# Shaping a nanobody against a DNA methyltransferase

The target is a SAM-dependent DNA methyltransferase, an enzyme that transfers methyl groups from S-adenosylmethionine to DNA. The sequence used here may represent just one domain.

Target sequence: MVDYGTVRSTVEPEAKIVDELSVWVNTDIAPIQEGEGDETFTGFEFHQVQYSKDEYIKMIDEKNASLETQATDIQLALCDVYELIGG

Starting nanobody: QVQLVESGGGMVQPGGSLRLSCAASGFTISDYNMSWVRRAPGKGPEWVSTIKSKHYFLYYADSVKGRFTISRDNAKNTLYLQMNSLKPEDTALYYCARDEYYYHPPGEYDHWGQGTQVTVSS

The two are predicted to dock like this:
Amino acid sequence: MVDYGTVRSTVEPEAKIVDELSVWVNTDIAPIQEGEGDETFTGFEFHQVQYSKDEYIKMIDEKNASLETQATDIQLALCDVYELIGG
Amino acid sequence: QVQLVESGGGMVQPGGSLRLSCAASGFTISDYNMSWVRRAPGKGPEWVSTIKSKHYFLYYADSVKGRFTISRDNAKNTLYLQMNSLKPEDTALYYCARDEYYYHPPGEYDHWGQGTQVTVSS
Repeated sequence: MVDYGTVRSTVEPEAKIVDELSVWVNTDIAPIQEGEGDETFTGFEFHQVQYSKDEYIKMIDEKNASLETQATDIQLALCDVYELIGG
Repeated sequence: QVQLVESGGGMVQPGGSLRLSCAASGFTISDYNMSWVRRAPGKGPEWVSTIKSKHYFLYYADSVKGRFTISRDNAKNTLYLQMNSLKPEDTALYYCARDEYYYHPPGEYDHWGQGTQVTVSS
């Protein structure tokens, strides 16, 4: 995993780019315009992290497991609320 | 024959601006990641900025963010560095460098120019 910090582009980047070796994740994408006249930069600024494909798969697997736990917890809480109000 | 020729350096007061050029021959500049690297007197090379061949991503060292802008002109096969709000610590010999690998750590370049001197002083 490589965290590039703040990165710029003249074209709006996609939030996720998959190439042959890596998954590139771009966050906090915002338009910027700096300078005046012929020295003006117009484009986008964002935070970029580069993952190997194995790193990205592991991260997604861990996130999916966490989301499944959250969904179960919400379902159990809704059952408790339903029983409390009339059930 | 791969060649990189830097130009546009000079002497400028603090707060001034310069635009560096790097004319490339023997290869197509848009096929490679291209970098600017500088060497201050008595110091080793310091990475300044990189433009990736794909996706037009632009990377800057923290010391130059917001002041320097890297660009290229594919029709002229030329890399540029616009340097604004120059400081005395920006005084260095500036090199254009070619990097084939996007996983490649900074400082491992296969070709360099001869450099162009930038001097920022009162």

The site combines strand residues of the target, including Y4, V7, R8, I17, W24, F46 and Q48, with loop residues such as D19, L21 and F41. The nanobody meets it mainly through two of its binding loops, CDR2 and CDR3. Numbering runs sequentially along each chain, with no antibody scheme applied.

All structures and binding changes here are computed predictions, not laboratory observations. Each design mutates the best sequence so far, called the working design, and is compared with it.

## CDR2 and the target's strands

The first design is Y59V/Y103W. The binder's Y59, in CDR2, rests against target Y4, V7 and Q48 and hydrogen-bonds to Q48, while Y103 in CDR3 only grazes target S22 and Q50. It would seem that the pair leaves predicted affinity far lower. No reliable bound structure emerges. Valine lacks tyrosine's reach and hydroxyl, a plausible cost, but either mutation could be responsible.

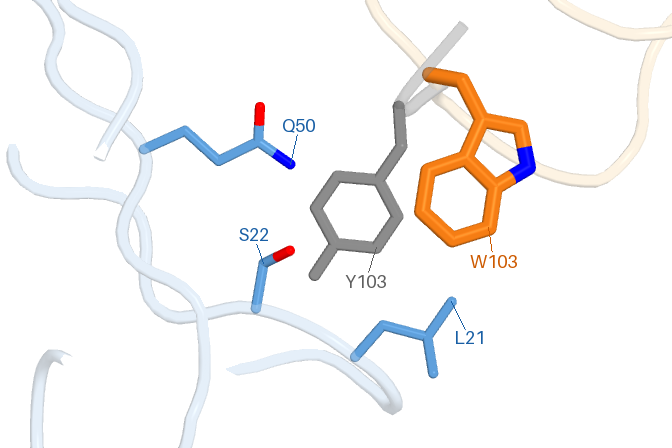
Y103W near target L21, S22 and Q50, with the old side chain in gray, the new one in orange and target residues in blue. Each close-up shows one of several predicted models, with close polar atoms joined by dashes; only those that persist from model to model count as bonds in the text.

K52S/Y56Q/F57Y/Y59L stays within CDR2. Besides replacing Y59, it changes F57, which sits against target I17, F46 and Q48; K52, which brushes target W24; and Y56, which skims target R8, S9 and T10. This variant is one to drop, predicted to bind far worse. Its placement on the target is uncertain, so contacts cannot identify the cause.

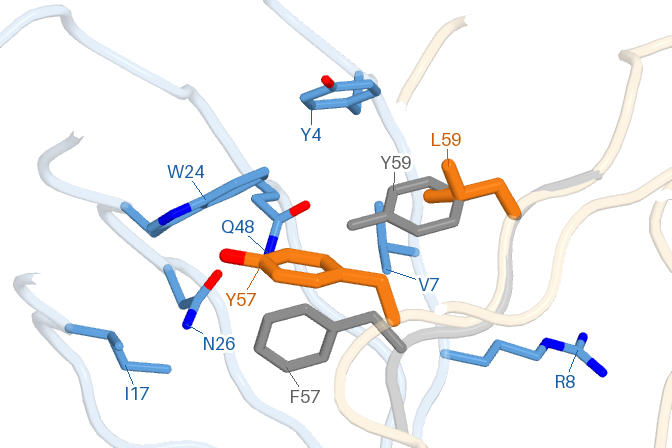
F57Y and Y59L, laid onto the earlier design's pose, among target Y4, V7, I17, W24 and Q48.

Next comes L58E alone. The binder's L58 forms a backbone-to-backbone hydrogen bond with target R8 and lies against R8, S9 and F41. With L58E, the binder is expected to grip far more weakly, and it finds no convincing pose. An acid beside an arginine may look attractive, but trading leucine's nonpolar surface for a charge near F41 probably costs more than it returns.

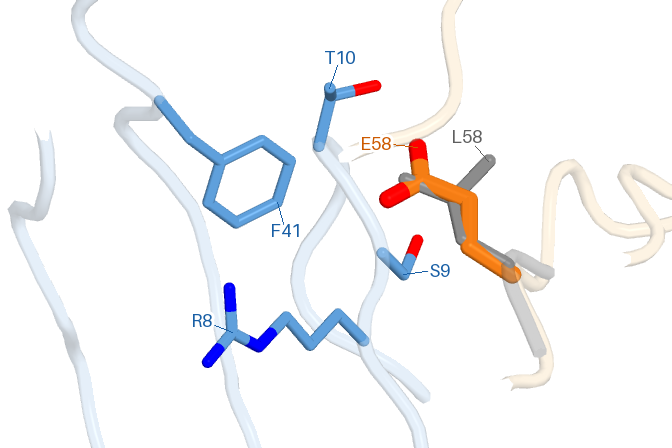
L58E beside target R8, S9, T10 and F41.

L58E/Y59F repeats that swap and removes the hydroxyl from Y59, the binder's hydrogen-bond partner for target Q48. Modelled affinity comes out far lower, with no dependable structure to inspect. Since L58E does this by itself, we learn little about phenylalanine at 59.

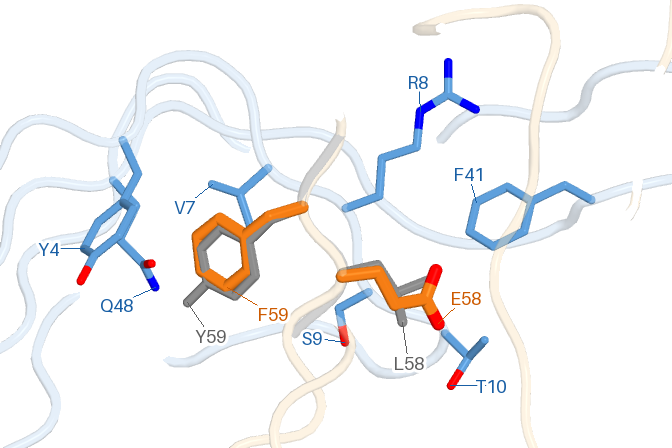
L58E/Y59F, laid onto the earlier design's pose, with target Y4, V7, R8, F41 and Q48.

F57W enlarges the binder ring that lies against target I17, F46 and Q48. This variant is a keeper, predicted to bind better, and it becomes the working design. Tryptophan retains those neighbours and also reaches target W24, suggesting that it covers this largely nonpolar patch more fully.

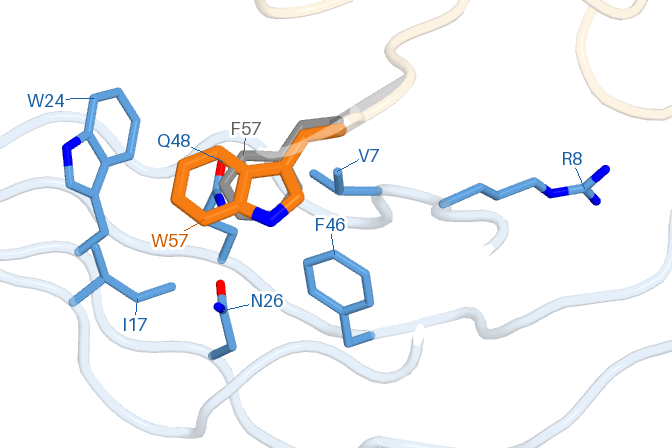
F57W among target V7, I17, W24, F46 and Q48.

L58D puts a short acid in place of the leucine resting on target R8, S9 and F41. With it, the computed grip is far weaker, and the binder cannot be placed reliably. Both acids have now failed on their own, which suggests that this position tolerates negative charge poorly.

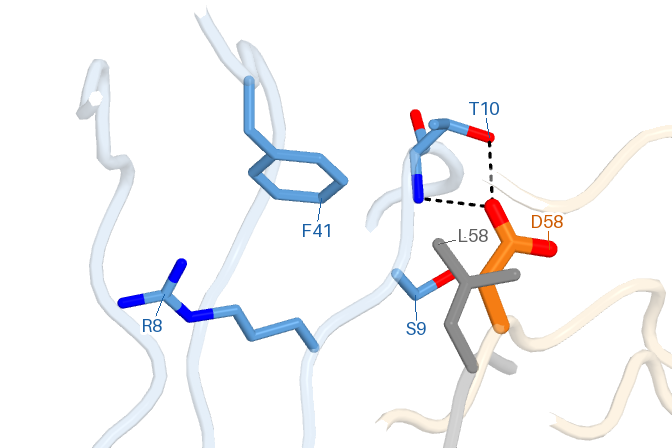
L58D beside target R8, S9, T10 and F41.

Y59I swaps the tyrosine touching target Y4, V7 and Q48 for a branched hydrocarbon. It appears to leave predicted affinity far lower. There is no trustworthy pose, but hydrophobicity alone seems insufficient here: the flat ring, its hydrogen bond or both probably matter.

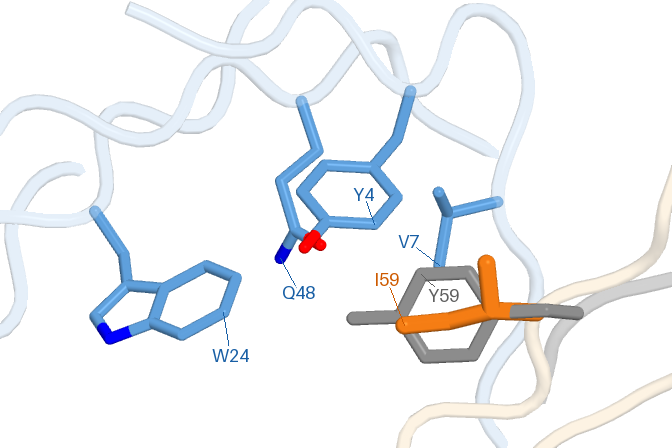
Y59I with target Y4, V7, W24 and Q48.

## Around the target's W24 and D19

K52M/W57F replaces the lysine grazing target W24 and shrinks the ring that contacts I17, W24, F46 and Q48. The variant brings no predicted gain or loss, so the working design stands. Both M52 and F57 settle against W24, and the binder's H55 gains a hydrogen bond to target D19. These contacts may offset the smaller ring.

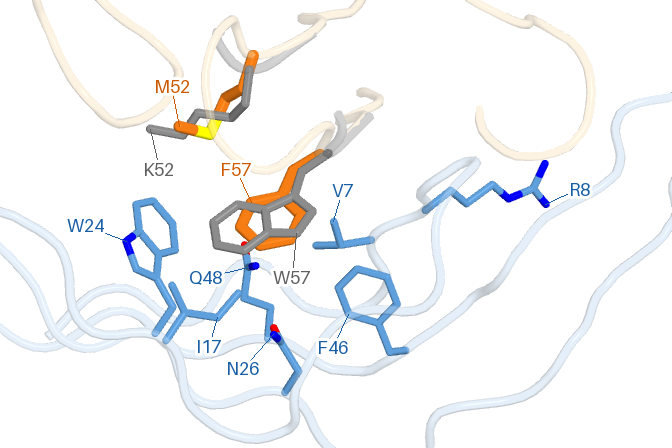
K52M/W57F near target I17, W24, F46 and Q48.

H55Y/Y103D changes both loops. The binder's H55 leans on target I17, while Y103 now only brushes target Y4. With this pair, the binder is predicted to grip better, and both mutations carry forward. Y55 keeps I17 and hydrogen-bonds to target D19, and W57 picks up target V7. D103 meets target L21 and bonds through its backbone to Q50, though it sits near the like-charged D19. The new contacts presumably outweigh that repulsion, but neither mutation can take sole credit.

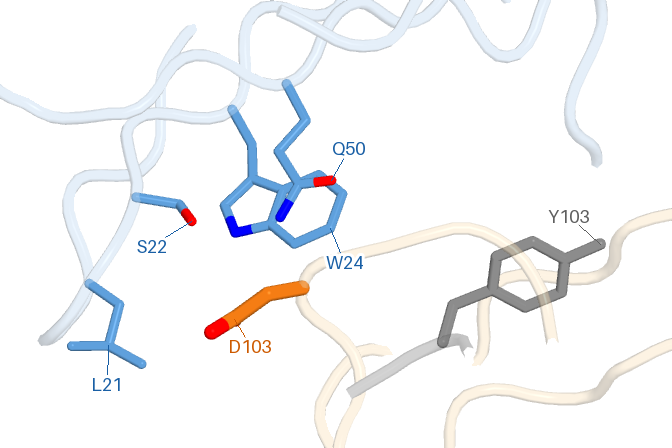
Y103D, with the old binder laid onto the new pose, near target L21, S22, W24 and Q50.

K52M/Y56G/D99G/P106I follows. The binder's K52 still skims target W24, and Y56 now touches T10 and bonds through its backbone to S9. D99 and P106 have no lasting target contact. It would seem that the combination leaves predicted affinity higher, making it the working design.

M52 presses on target W24 and I106 on Y4, while G56 hardly reaches S9. The binder's Y55 also gains W24, its K65 and Y102 hydrogen-bond to the target backbone at T6 and L21 respectively, and D103 is no longer close to D19. Extra nonpolar contact is a plausible contributor, though the individual effects are entangled.

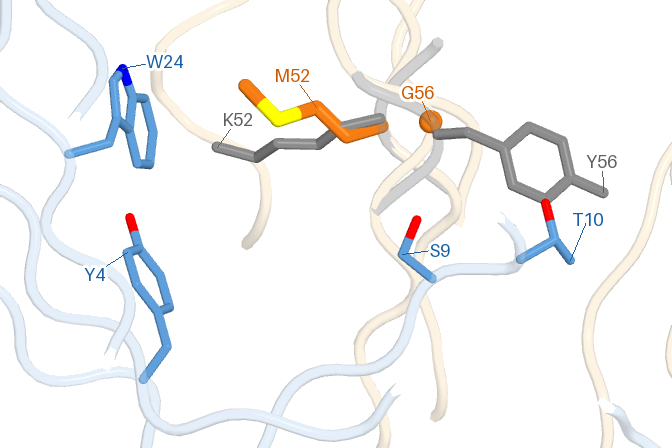
Y56G and K52M with target Y4, S9, T10 and W24.

M52K/I106R puts positive charges where the binder touches target W24 and Y4. This variant is set aside, as it is expected to bind worse. K52 still reaches W24, but R106 leaves Y4. The binder also loses Y55's contact with W24, W57's with V7 and K65's bond to T6, although Y101 gains a bond to target E20. The two target rings seem to prefer nonpolar partners, but the mutations cannot be separated.

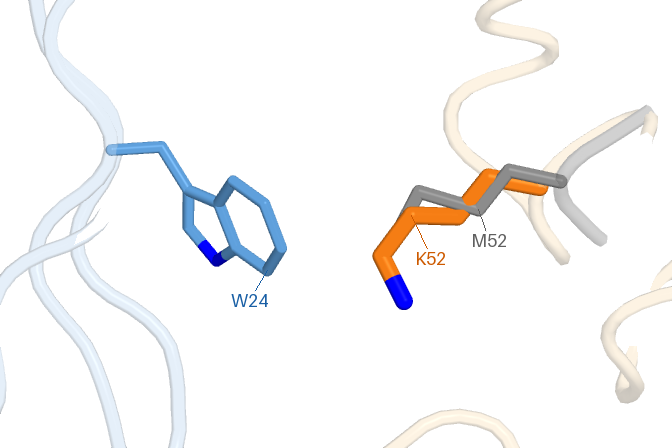
M52K beside target W24.

W57F now comes alone, at a position touching target V7, I17, W24, F46 and Q48. With it, the modelled grip is about the same, and the working design retains W57. Phenylalanine loses only W24. Perhaps the larger ring matters less than before because the binder's M52 and Y55 now cover that residue too.

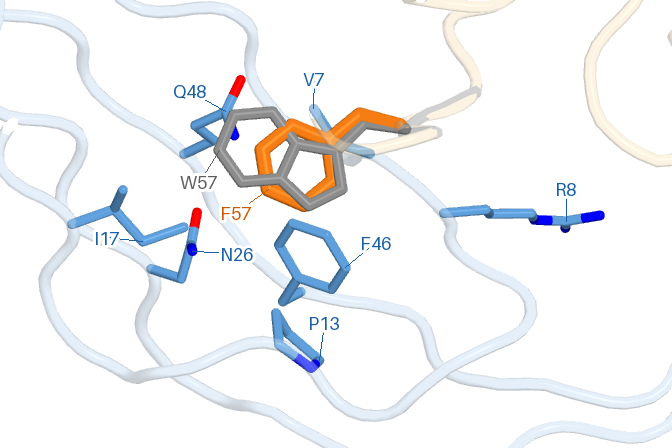
W57F among target V7, P13, I17, F46 and Q48.

In Y55H/G56Y/Y101G/I106R, the binder's Y55 starts out against target I17 and W24 and bonded to D19, with I106 on Y4. G56 grazes target S9, and Y101 has no stable partner. The set appears to leave computed affinity lower. H55 and Y56 make only glancing contact, and G101 and R106 hold none. W57 also loses target V7, and Y102 loses D19. The losses at 55 and 106 are the likeliest explanation.

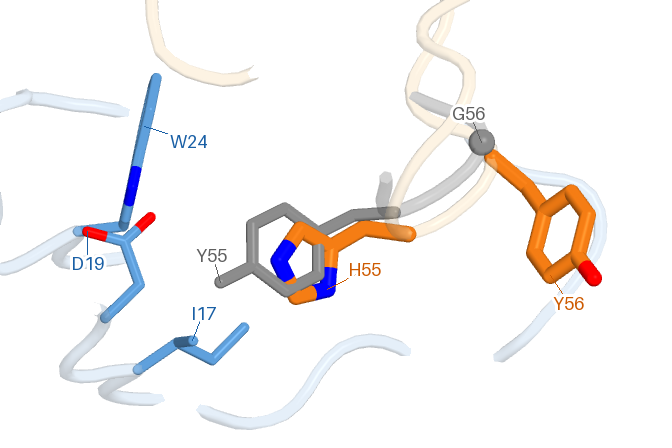
Y55H and G56Y with target I17, D19 and W24.

## CDR3 and CDR2 across the site

L58A/Y59Q/Y102M/P105S alters the binder's L58, on target R8 and F41, and Y59, on Y4, V7 and Q48. In CDR3, Y102 touches and hydrogen-bonds to target D19 and L21, while P105 rests on Y4 and W24. The variant is a discard, predicted to bind far worse. A58 keeps just the backbone bond to R8, and Q59 retains Y4, V7 and the Q48 bond, but M102 and S105 disengage. The surviving hydrogen bonds apparently cannot make up for so much lost side-chain contact.

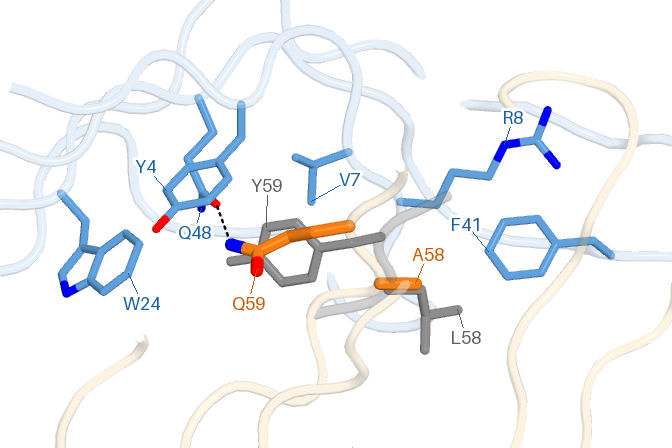
Y59Q and L58A with target Y4, V7, R8, F41 and Q48.

D103E/P105I lengthens the acid that meets target L21 and Q50 and replaces the proline on Y4 and W24. With these, the binder is expected to grip about the same, so neither is kept. I105 preserves proline's contacts. E103 adds hydrogen bonds along target E20, L21 and S22, and the binder's K54 forms a salt bridge with D19. However, E103 lies near the acidic D19 and E20, and Y55, W57 and Y102 each give up some contact, which may cancel the gains.

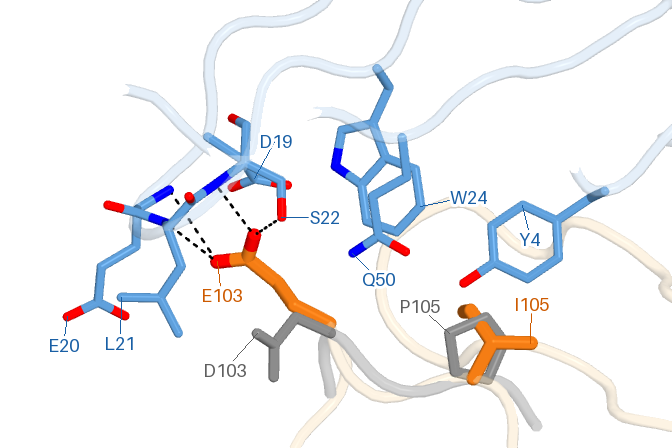
D103E/P105I with target Y4, D19, E20, L21, S22, W24 and Q50.

Y55G/L58H/Y102R/I106D spans the site, changing the binder's Y55 (on target I17, W24 and D19), L58 (on R8 and F41), Y102 (on D19 and L21) and I106 (on Y4). It would seem to leave predicted affinity far lower. H58 keeps leucine's contacts, but G55 only skims target S9, and R102 and D106 find no steady partner. Losing the rings and the isoleucine probably contributes, and arginine forms no lasting pair with D19 despite its opposite charge.

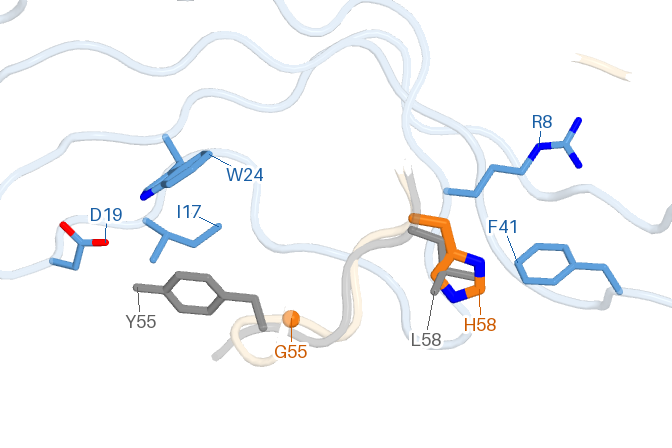
L58H and Y55G with target R8, I17, D19, W24 and F41.

## The CDR2 stretch facing R8 and Q48

Y59R places a flexible, charged side chain where the binder's tyrosine meets target Y4, V7 and Q48. This variant is one to drop, with far worse predicted binding. Arginine still touches Y4 and V7 but loses Q48 entirely, and the bonds to the target backbone at T6 and L21 disappear. Together with Y59I, this suggests a need for tyrosine's combination of ring and polar tip.

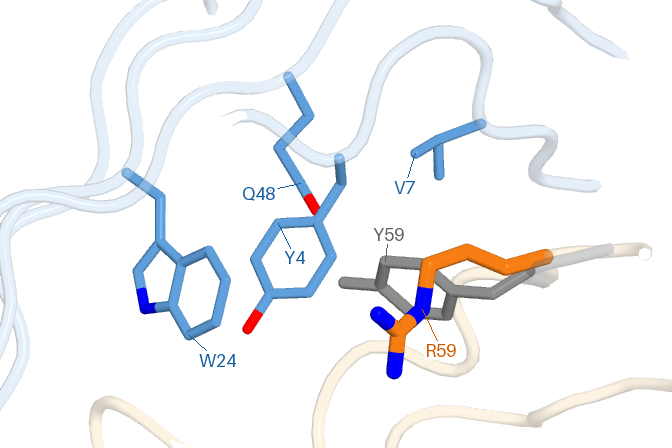
Y59R with target Y4, V7, W24 and Q48.

W57Q/L58W replaces the ring lying on target V7, I17, W24, F46 and Q48 with an amide, and enlarges the leucine on R8 and F41. With this pair, the computed grip is far weaker. No credible pose remains to show why, though lost nonpolar surface at 57 and crowding at 58 are both possible.

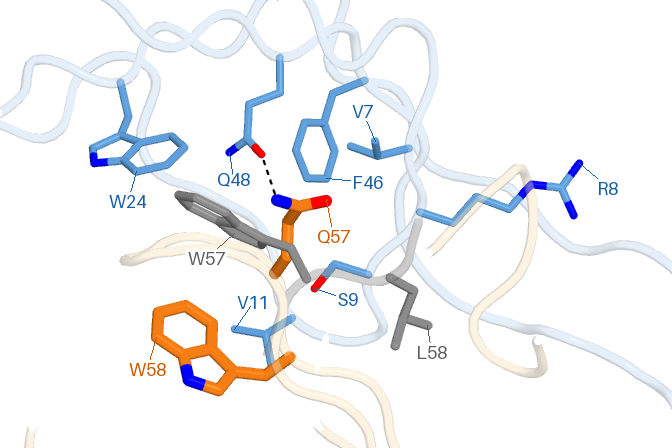
W57Q/L58W among target V7, R8, S9, W24, F46 and Q48.

## The whole interface

The best design overall carries K52M/H55Y/Y56G/F57W/D99G/Y103D/P106I and is predicted to bind far better than the starting nanobody, with a confidently modelled interface.

Final sequence: QVQLVESGGGMVQPGGSLRLSCAASGFTISDYNMSWVRRAPGKGPEWVSTIMSKYGWLYYADSVKGRFTISRDNAKNTLYLQMNSLKPEDTALYYCARGEYYDHPIGEYDHWGQGTQVTVSS

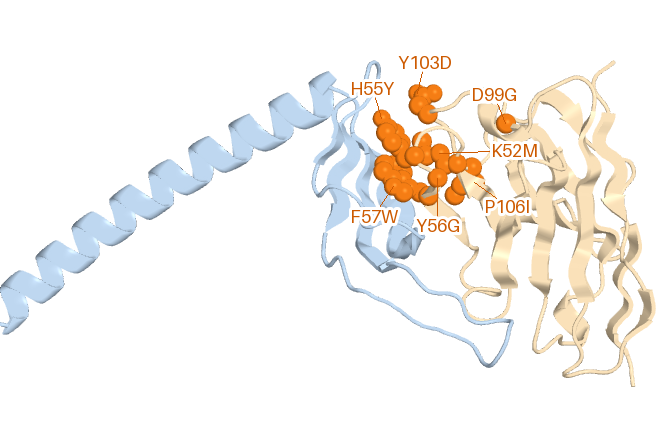
The final complex, with the target in pale blue, the binder in pale orange and side chains that differ from the start as orange spheres.

Above all, the predictions favor a binder whose positions 57 to 59 lie closely against the target's strands. Position 57 suits an aromatic ring: tryptophan helps in the starting background, while phenylalanine does about as well in the final one. Leucine at 58 combines a backbone bond to target R8 with nonpolar contact on F41. Tyrosine at 59 covers target Y4 and V7 while bonding to Q48.

Around that core, the predictions favor methionine at 52 against target W24, tyrosines at 55 and 102 bonding to D19, an acid at 103 resting on L21, and nonpolar residues at 105 and 106 against Y4. These preferences are less certain because they come from combined mutations. The binder's framework also takes part, with K65 on target T6 and Q82 on E39.

The clearest things to avoid are acids at 58 and isoleucine or arginine at 59. Combinations that put a charge at 106 or strip the rings from 55 and 102 also lower predicted affinity, and extra hydrogen bonds may bring no gain when they draw an acid close to the target's D19 and E20.